The starting design was an antibody Fv set against a bacterial glutaredoxin domain-containing protein. Every structure and binding outcome described here was predicted by computation, and none was measured.

Target sequence: MSKVTMYVKDGCPYCAAARKHFTEEGYEITEINVPKTPGAREKMLELSGGKSMVPVIVAEDGTVTVGFGGG

Starting design: VH: QVQLQESGAEVMKPGASVKISCKATGYTSKYSRYEWVKQRPGHGLEWIGEIYPQNGKTYYNEKFKGKATFTADTSSNTAYMQLSSLTSEDSAVYYCARWERLNSYWGQGTTLTVSS VL: DIELTQSPATLSVTPGDSVSLSCRASQSVDDFLHWYQQKSHESPRLLIKYASRLASGIPSRFSGSGSGTDFTLSINSVETEDFGMYFCQQGYSDLSTFGGGTKLEIK

Here is the predicted structure of the unmutated complex.
Amino acid sequence: MSKVTMYVKDGCPYCAAARKHFTEEGYEITEINVPKTPGAREKMLELSGGKSMVPVIVAEDGTVTVGFGGG
Amino acid sequence: QVQLQESGAEVMKPGASVKISCKATGYTSKYSRYEWVKQRPGHGLEWIGEIYPQNGKTYYNEKFKGKATFTADTSSNTAYMQLSSLTSEDSAVYYCARWERLNSYWGQGTTLTVSS
Amino acid sequence: DIELTQSPATLSVTPGDSVSLSCRASQSVDDFLHWYQQKSHESPRLLIKYASRLASGIPSRFSGSGSGTDFTLSINSVETEDFGMYFCQQGYSDLSTFGGGTKLEIK
């Protein structure tokens, strides 16, 4: 079973699209709600090169994708 | 800390192309983003665009689409900007900047002179 | 594009004065607003990141405030080494932009 960690926020359409995609592909998804999780914003920004975009998606092998579909 | 070393100054003829390099050294990670910035005397800083080396994703200021092309080589920790079809308007100092662990590091600048 | 308007264009002061520089965005950039100092013949240097966070190695006489559209860089008791150009940059959108700059010069 492939695994991903997703840095997200409530009400984010691109985050919902990513969740749907990885669920359909059979991934185990761990979601981190950035505004509600202490320290998560700093970690997300480190992964995204400082940009505000969500979702930030981290694959099991460490590969990071910033945004989904539209950014 | 991270240090950026740009390639040396260039004197070019109109119509030529040039490729400027930006090599990162120090304590670097794979989670980075390079920006390219143009500065002509009296014109301030002008954002050209950016590249995410891990996946090659680029964003360009519309003004520089067709003028600038970004690439990156993760194995050498080096980003590149090619400027094509040079004119006198391209004479400027070009900076690279790298975002790394919530900090922005800048190269020393590459002076480009385009003269007939 | 998100436009950043810096004011004033030039600020002439005597060492020891305290000053404030303005950066206004055409639409909200939340706190994705960074300040840079550029001295003559040098590369820009990051001063303030994310509106209010002091960058590493920057003296505490520098501070930043604001969120959304209105941002301020403050220098408490200007020193002779502080003269030069100051630029703001937004990193909120895919297409980043810089303000036009403020020149801080000796009176």
């Amino acid at each position: 079973m492939s695994k991903v960690t997703m840095y997200v926020k409530d009400g984010c359409p691109y985050c919902a699209a990513a969740r749907k995609h990885f669920t359909e592909e059979g991934y185990e998804i761990t979601e981190i709600n950035v505004p509600k999780t202490p320290g998560a914003r700093e970690k997300m920004l480190e992964l995204s090169g400082g940009k505000s975009m969500v979702p930030v998606i981290v694959a099991e092998d460490g590969t990071v994708t910033v945004g989904f579909g539209g950014g | 800390q991270v240090q950026l070393q740009e390639s040396g100054a260039e004197v070019m003829k109109p119509g030529a192309s040039v490729k400027i390099s930006c090599k990162a050294t120090g304590y670097t990670s794979k989670y980075s983003r390079y920006e390219w910035v143009k500065q002509r005397p009296g014109h301030g800083l002008e954002w050209i665009g950016e590249i995410y080396p891990q996946n090659g994703k680029t964003y360009y200021n519309e003004k520089f689409k067709g003028k600038a092309t970004f690439t990156a080589d993760t194995s050498s920790n080096t980003a590149y900007m090619q400027l094509s079809s040079l004119t006198s308007e391209d004479s400027a100092v070009y900076y690279c900047a790298r975002w790394e662990r919530l900090n922005s590091y800048w190269g020393q600048g590459t002076t480009l002179t385009v003269s007939s | 594009d998100i436009e950043l308007t810096q004011s004033p264009a030039t600020l002439s002061v005597t060492p020891g004065d305290s000053v404030s520089l303005s950066c206004r965005a055409s639409q909200s950039v939340d706190d994705f607003l960074h300040w840079y100092q550029q001295k003559s013949h040098e590369s820009p240097r990051l001063l303030i990141k994310y509106a209010s966070r002091l960058a590493s190695g920057i003296p505490s006489r520098f501070s930043g405030s604001g969120s959304g559209t209105d941002f301020t860089l403050s220098i408490n008791s200007v020193e002779t080494e502080d003269f030069g150009m100051y630029f703001c940059q937004q990193g909120y959108s895919d297409l980043s932009t810089f303000g036009g700059g403020t020149k801080l010069e000796i009176k």

Residues are numbered sequentially along each chain, not by an antibody scheme. The Fv sat over a target helix, the loop following it and a nearby strand. On the helix, light D31 and R53 formed salt bridges with target R41 and E42, while heavy L102 and light F32 and Y50 gathered around target L45. In the loop, target K51 paired with heavy E50. Heavy Y31 reached the strand at target G62 and V64.

## Round 1: heavy 50

The swap was E to Y at heavy position 50, the CDR-H2 residue paired with target K51. The variant ranked worse than the start, which remained the parent sequence. No reliable pose emerged, but tyrosine is uncharged, so losing the salt bridge was the likely cost.

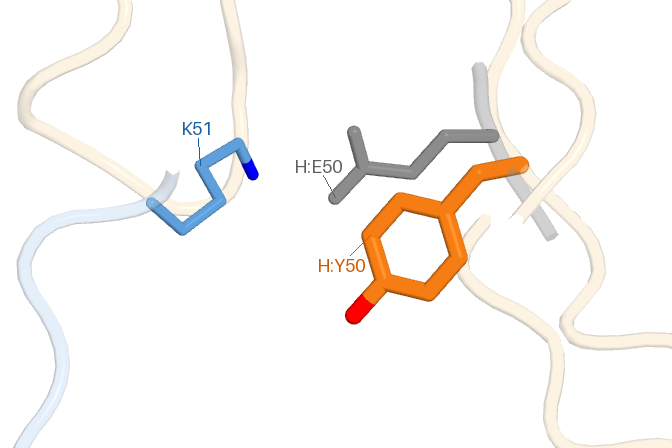
Heavy E to Y at position 50 is overlaid on the parent pose near target K51, with the old side chain gray, the new one orange and the target blue. Only one of the repeated predictions is pictured each time, with dashes for its possible hydrogen bonds; the description keeps to bonds found in a majority of the models.

## Round 2: light 53

In CDR-L2, R to H at light position 53 replaced the salt-bridge partner of target E42. Predicted affinity decreased. The pose was uncertain, though a shorter, mostly neutral histidine would probably pair poorly with glutamate.

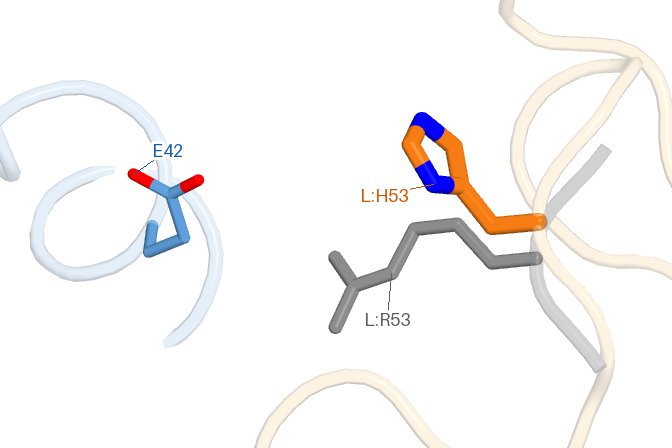
Light R to H at position 53 is shown with target E42.

## Round 3: light 32

F to Y at light position 32 added a hydroxyl to a CDR-L1 ring resting against target L45, K51 and S52. The swap was predicted to be neutral and was not kept. Without a dependable pose, the hydroxyl's role remained unknown.

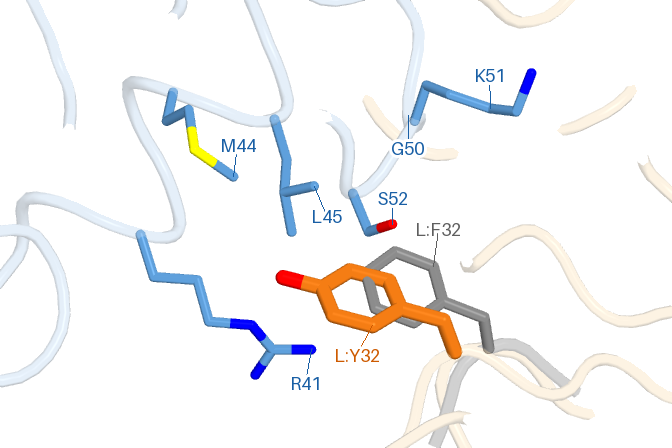
Light F to Y at position 32 is shown among target R41, M44, L45, G50, K51 and S52.

## Round 4: light 93

S to T at light position 93 altered a CDR-L3 residue whose backbone hydrogen-bonded to target K51. It scored level with the parent sequence and was set aside. The pose was unresolved, but a backbone bond could plausibly survive such a small side-chain change.

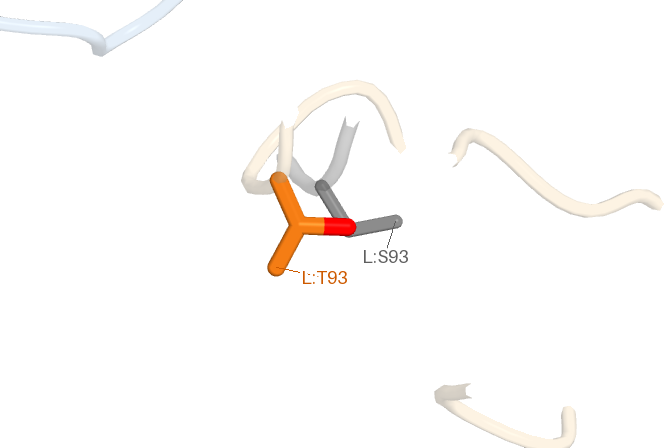
Light S to T at position 93 is shown, with no target residue close enough to draw.

## Round 5: heavy 101

R to H at heavy position 101 changed a CDR-H3 residue that only grazed target E46. Predicted affinity held about steady, and the parent sequence stayed. The variant could not be placed confidently, but the arginine had apparently contributed little.

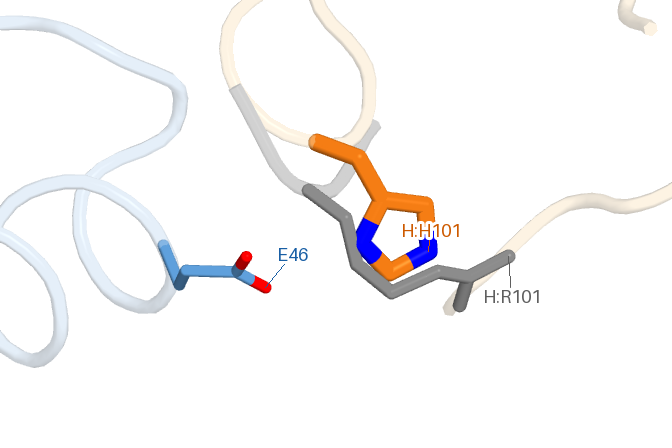
Heavy R to H at position 101 is shown with target E46.

## Round 6: heavy 33 and 101

R to G at heavy position 33 was combined with R to H at heavy position 101. Heavy R33, in CDR-H1, had hydrogen-bonded to the target G49 backbone and lain against G49 and K51, despite sharing the lysine's charge. The pair scored below the parent sequence and gave no trustworthy pose. Since the histidine alone had been neutral, stripping away the R33 side chain was the probable cause.

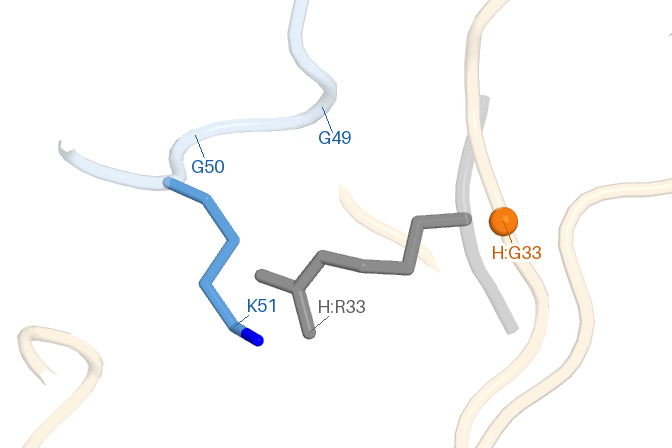
Heavy R to G at position 33 is overlaid on the parent pose beside target G49, G50 and K51.

## Round 7: heavy 54 and light 94

This round joined Q to N at heavy position 54 with D to H at light position 94. The glutamine had brushed target G62, T63 and V64, and the aspartate had lain against target M53. Predicted affinity increased, and both swaps entered the parent sequence.

Heavy N54 hydrogen-bonded to the backbone of target G62 and V64 and rested on T63. Light H94 kept target M53 and added V66. A shorter amide may have fitted the strand better, and a ring may have suited nonpolar neighbours better than a carboxylate, but neither swap could be credited separately.

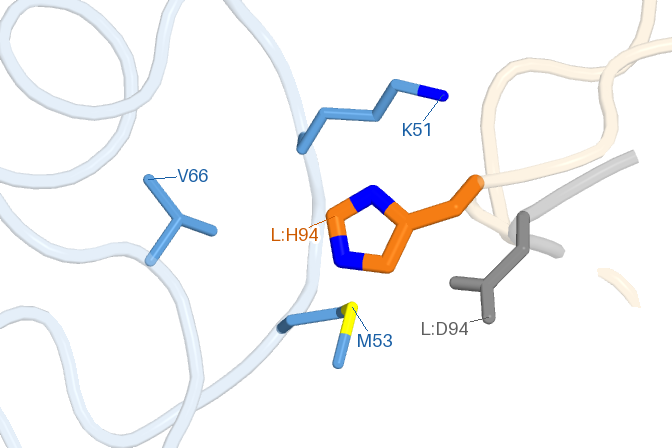
Light D to H at position 94 is shown with target K51, M53 and V66.

## Round 8: heavy 50

E to F at heavy position 50 put a nonpolar ring in place of the partner of target K51. The predicted effect was strongly negative, and no convincing pose was found. As with tyrosine, the lysine had probably been left without its countercharge.

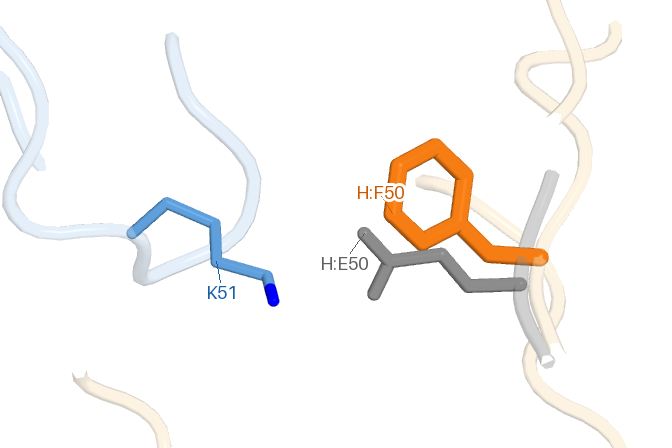
Heavy E to F at position 50 is overlaid on the parent pose near target K51.

## Round 9: heavy 52

Y to F at heavy position 52 removed the hydroxyl from a CDR-H2 ring in faint contact with target S48, K51 and V66. The variant ranked better and became the parent sequence. Heavy F52 settled against target K51 and V66. The valine and the hydrocarbon stem of the lysine likely preferred a fully nonpolar ring.

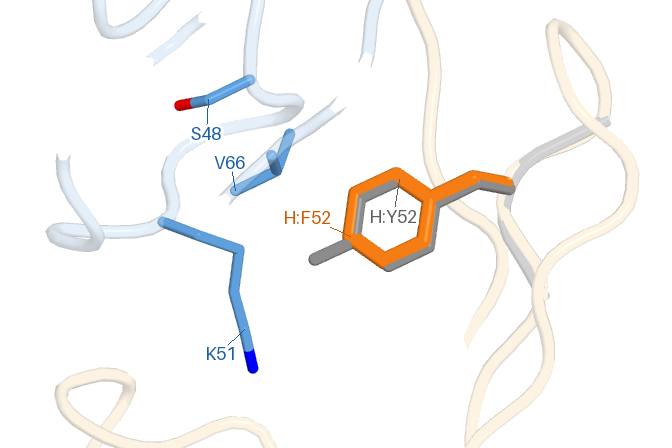
Heavy Y to F at position 52 is shown with target S48, K51 and V66.

## Round 10: heavy 33 and light 93

R to S at heavy position 33 came with S to W at light position 93. Both old residues had held the target loop, heavy R33 at G49 and K51, and light S93 through its backbone at K51. Predicted affinity decreased sharply.

Neither new residue kept a steady contact, and the pose shifted. Heavy E35 now paired with target K51, heavy F52 moved from K51 to M53, and heavy N55 lost its bond to target V64. Losing the arginine, adding a bulky tryptophan or both could have unseated the Fv.

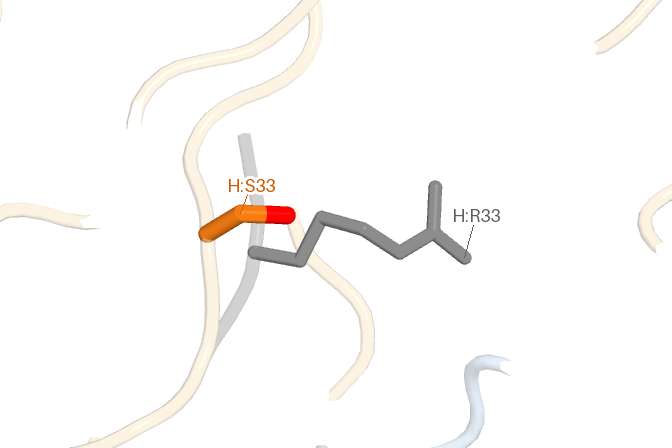
Heavy R to S at position 33 is shown with the old binder overlaid on the new pose and no target residue close enough to draw.

## Round 11: heavy 55

N to M at heavy position 55 replaced a CDR-H2 residue hydrogen-bonded to the target V64 backbone. The swap was predicted to be deleterious. Methionine lay along target V64, T65 and V66 without that bond, suggesting that extra packing could not replace a polar partner for the strand.

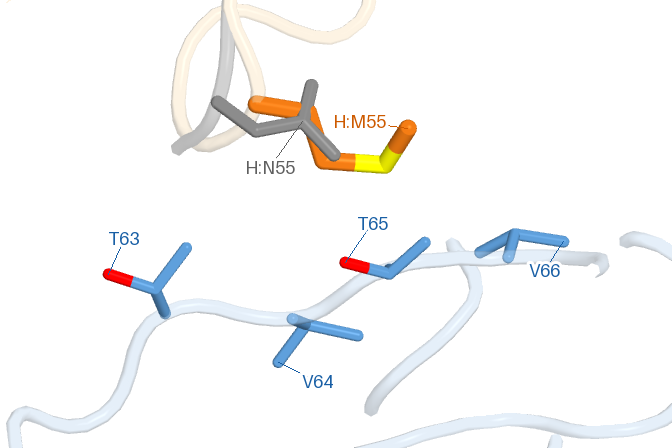
Heavy N to M at position 55 is shown along target T63, V64, T65 and V66.

## Round 12: heavy 54 and light 53

N to S at heavy position 54 accompanied R to E at light position 53. The asparagine had bonded to target G62 and V64, and the arginine to target E42. Together the swaps ranked worse. Neither new side chain held a stable contact. Serine may have been too short, and glutamate may have been repelled by target E42, but their shares could not be separated here.

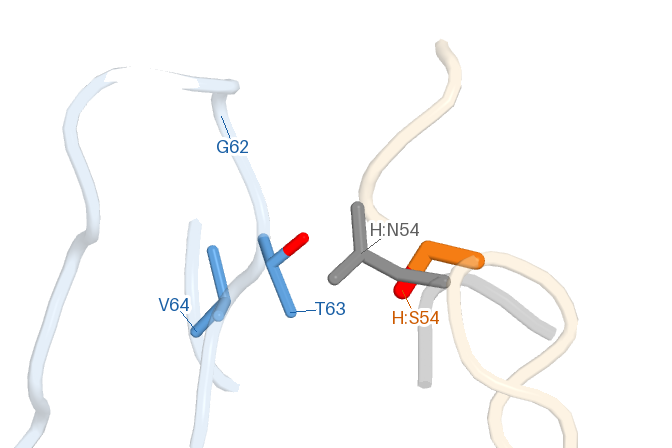
Heavy N to S at position 54 is shown with target G62, T63 and V64.

## Round 13: light 91

G to A at light position 91 added a methyl group where CDR-L3 skimmed target K51 and S52. The predicted effect was negligible, so glycine stayed. Alanine remained just as marginal, and although neighbouring light Y92 gained packing on target S52, this brought no evident benefit.

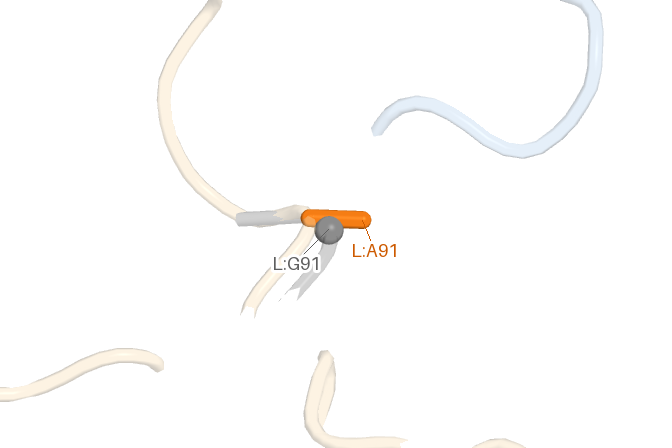
Light G to A at position 91 is shown, with no target residue close enough to draw.

## Round 14: light 92

Y to D at light position 92 changed a CDR-L3 residue whose backbone hydrogen-bonded to target S52. The variant scored above the parent sequence and replaced it.

The aspartate made only slight contact with target S52 and M53, and light F32 lost its packing on target L45. Light H94, however, gained a hydrogen bond to the target V66 backbone and packing against G71. The aspartate's own contacts did not explain the gain, which may have come from CDR-L3 settling differently.

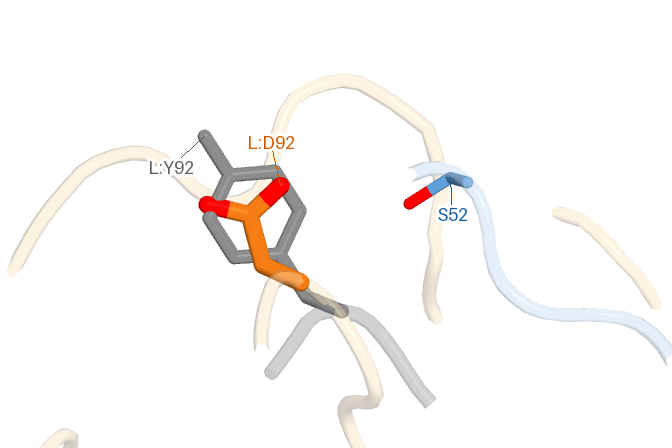
Light Y to D at position 92 is shown with target S52.

## Round 15: heavy 50

E to T at heavy position 50 placed a small polar residue where glutamate had paired with target K51. It ranked far worse, with no credible pose. Threonine had now joined both aromatics in falling short, which pointed to the missing charge more than to bulk.

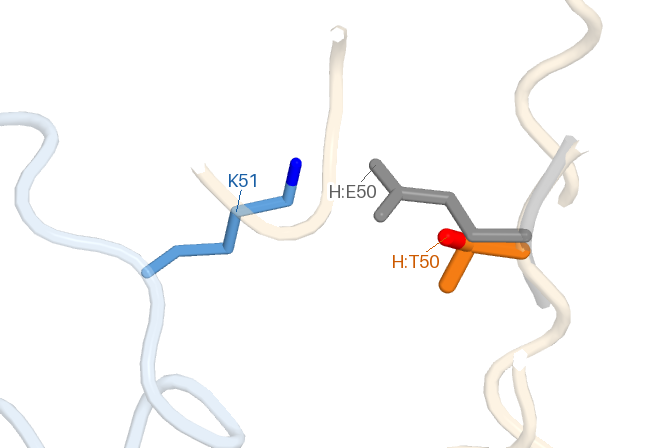
Heavy E to T at position 50 is overlaid on the parent pose near target K51.

## Round 16: heavy 54

N to S at heavy position 54 was made alone, replacing the amide bonded to target G62 and V64. Predicted affinity decreased. Serine kept the bond to V64 but lost G62, probably because its hydroxyl could not span both sites. New packing by heavy W99 on target G49 and light F32 on target K51 did not compensate.

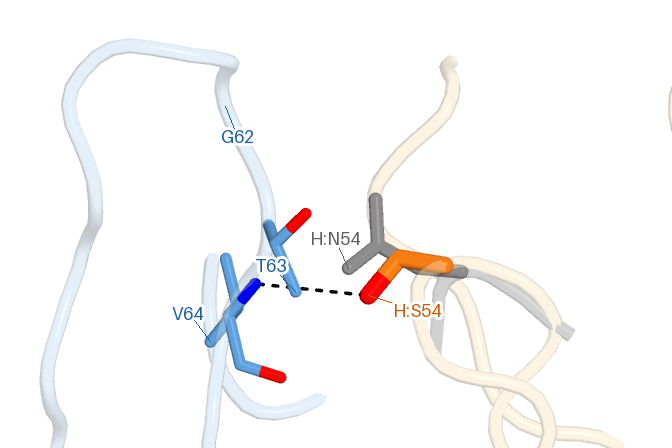
Heavy N to S at position 54 is shown beside target G62, T63 and V64.

## Round 17: light 50 and 93

Y to P at light position 50 was paired with S to R at light position 93. The tyrosine had covered target L45 and bonded to the G50 backbone, while the serine's backbone had bonded to target K51. The predicted effect was negative.

Proline merely grazed target R41. Arginine kept the backbone bond and reached target Y14 and M53, but light H94 lost its packing on target G71. Losing the tyrosine's grip was a plausible cause, although neither swap was tested alone.

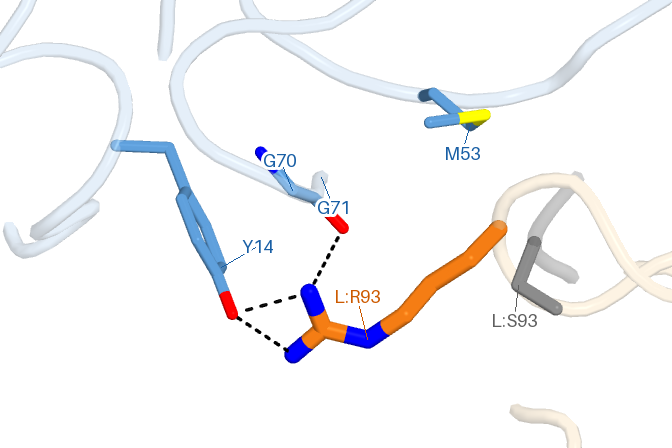
Light S to R at position 93 is shown with target Y14, M53, G70 and G71.

## The resulting design

The best design came from round 14: VH: QVQLQESGAEVMKPGASVKISCKATGYTSKYSRYEWVKQRPGHGLEWIGEIFPNNGKTYYNEKFKGKATFTADTSSNTAYMQLSSLTSEDSAVYYCARWERLNSYWGQGTTLTVSS VL: DIELTQSPATLSVTPGDSVSLSCRASQSVDDFLHWYQQKSHESPRLLIKYASRLASGIPSRFSGSGSGTDFTLSINSVETEDFGMYFCQQGDSHLSTFGGGTKLEIK

It carried Y to F at heavy position 52, Q to N at heavy position 54, Y to D at light position 92 and D to H at light position 94. It ranked far better than the start, and its predicted interface was moderately confident.

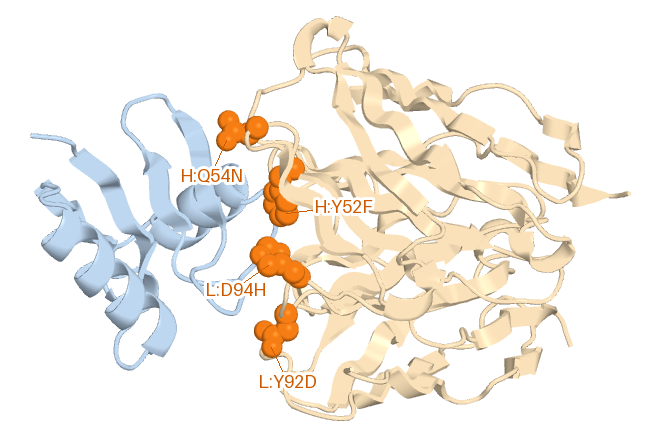
The whole final complex is shown with the target pale blue, the binder pale orange and the side chains that differ from the start as orange spheres.

## What the predictions favored

Around target K51, the predictions favored an acid at heavy 50, a nonpolar ring at heavy 52 and, less directly, arginine at heavy 33. Along the target strand, they favored asparagines at heavy 54 and 55 for backbone hydrogen bonds. On the helix, they favored arginine at light 53 opposite target E42, while tyrosine at light 50 covered target L45 in the best design. In CDR-L3, aspartate was preferred to tyrosine at light 92, alongside a histidine at light 94 that reached target M53, V66 and G71.

They disfavored removing the charge at heavy 50 or light 53, shortening heavy 54 to serine, and trading the hydrogen bond at heavy 55 for nonpolar packing. Small residues at heavy 33, proline at light 50 and large residues at light 93 also looked risky, though these were tested only in paired swaps.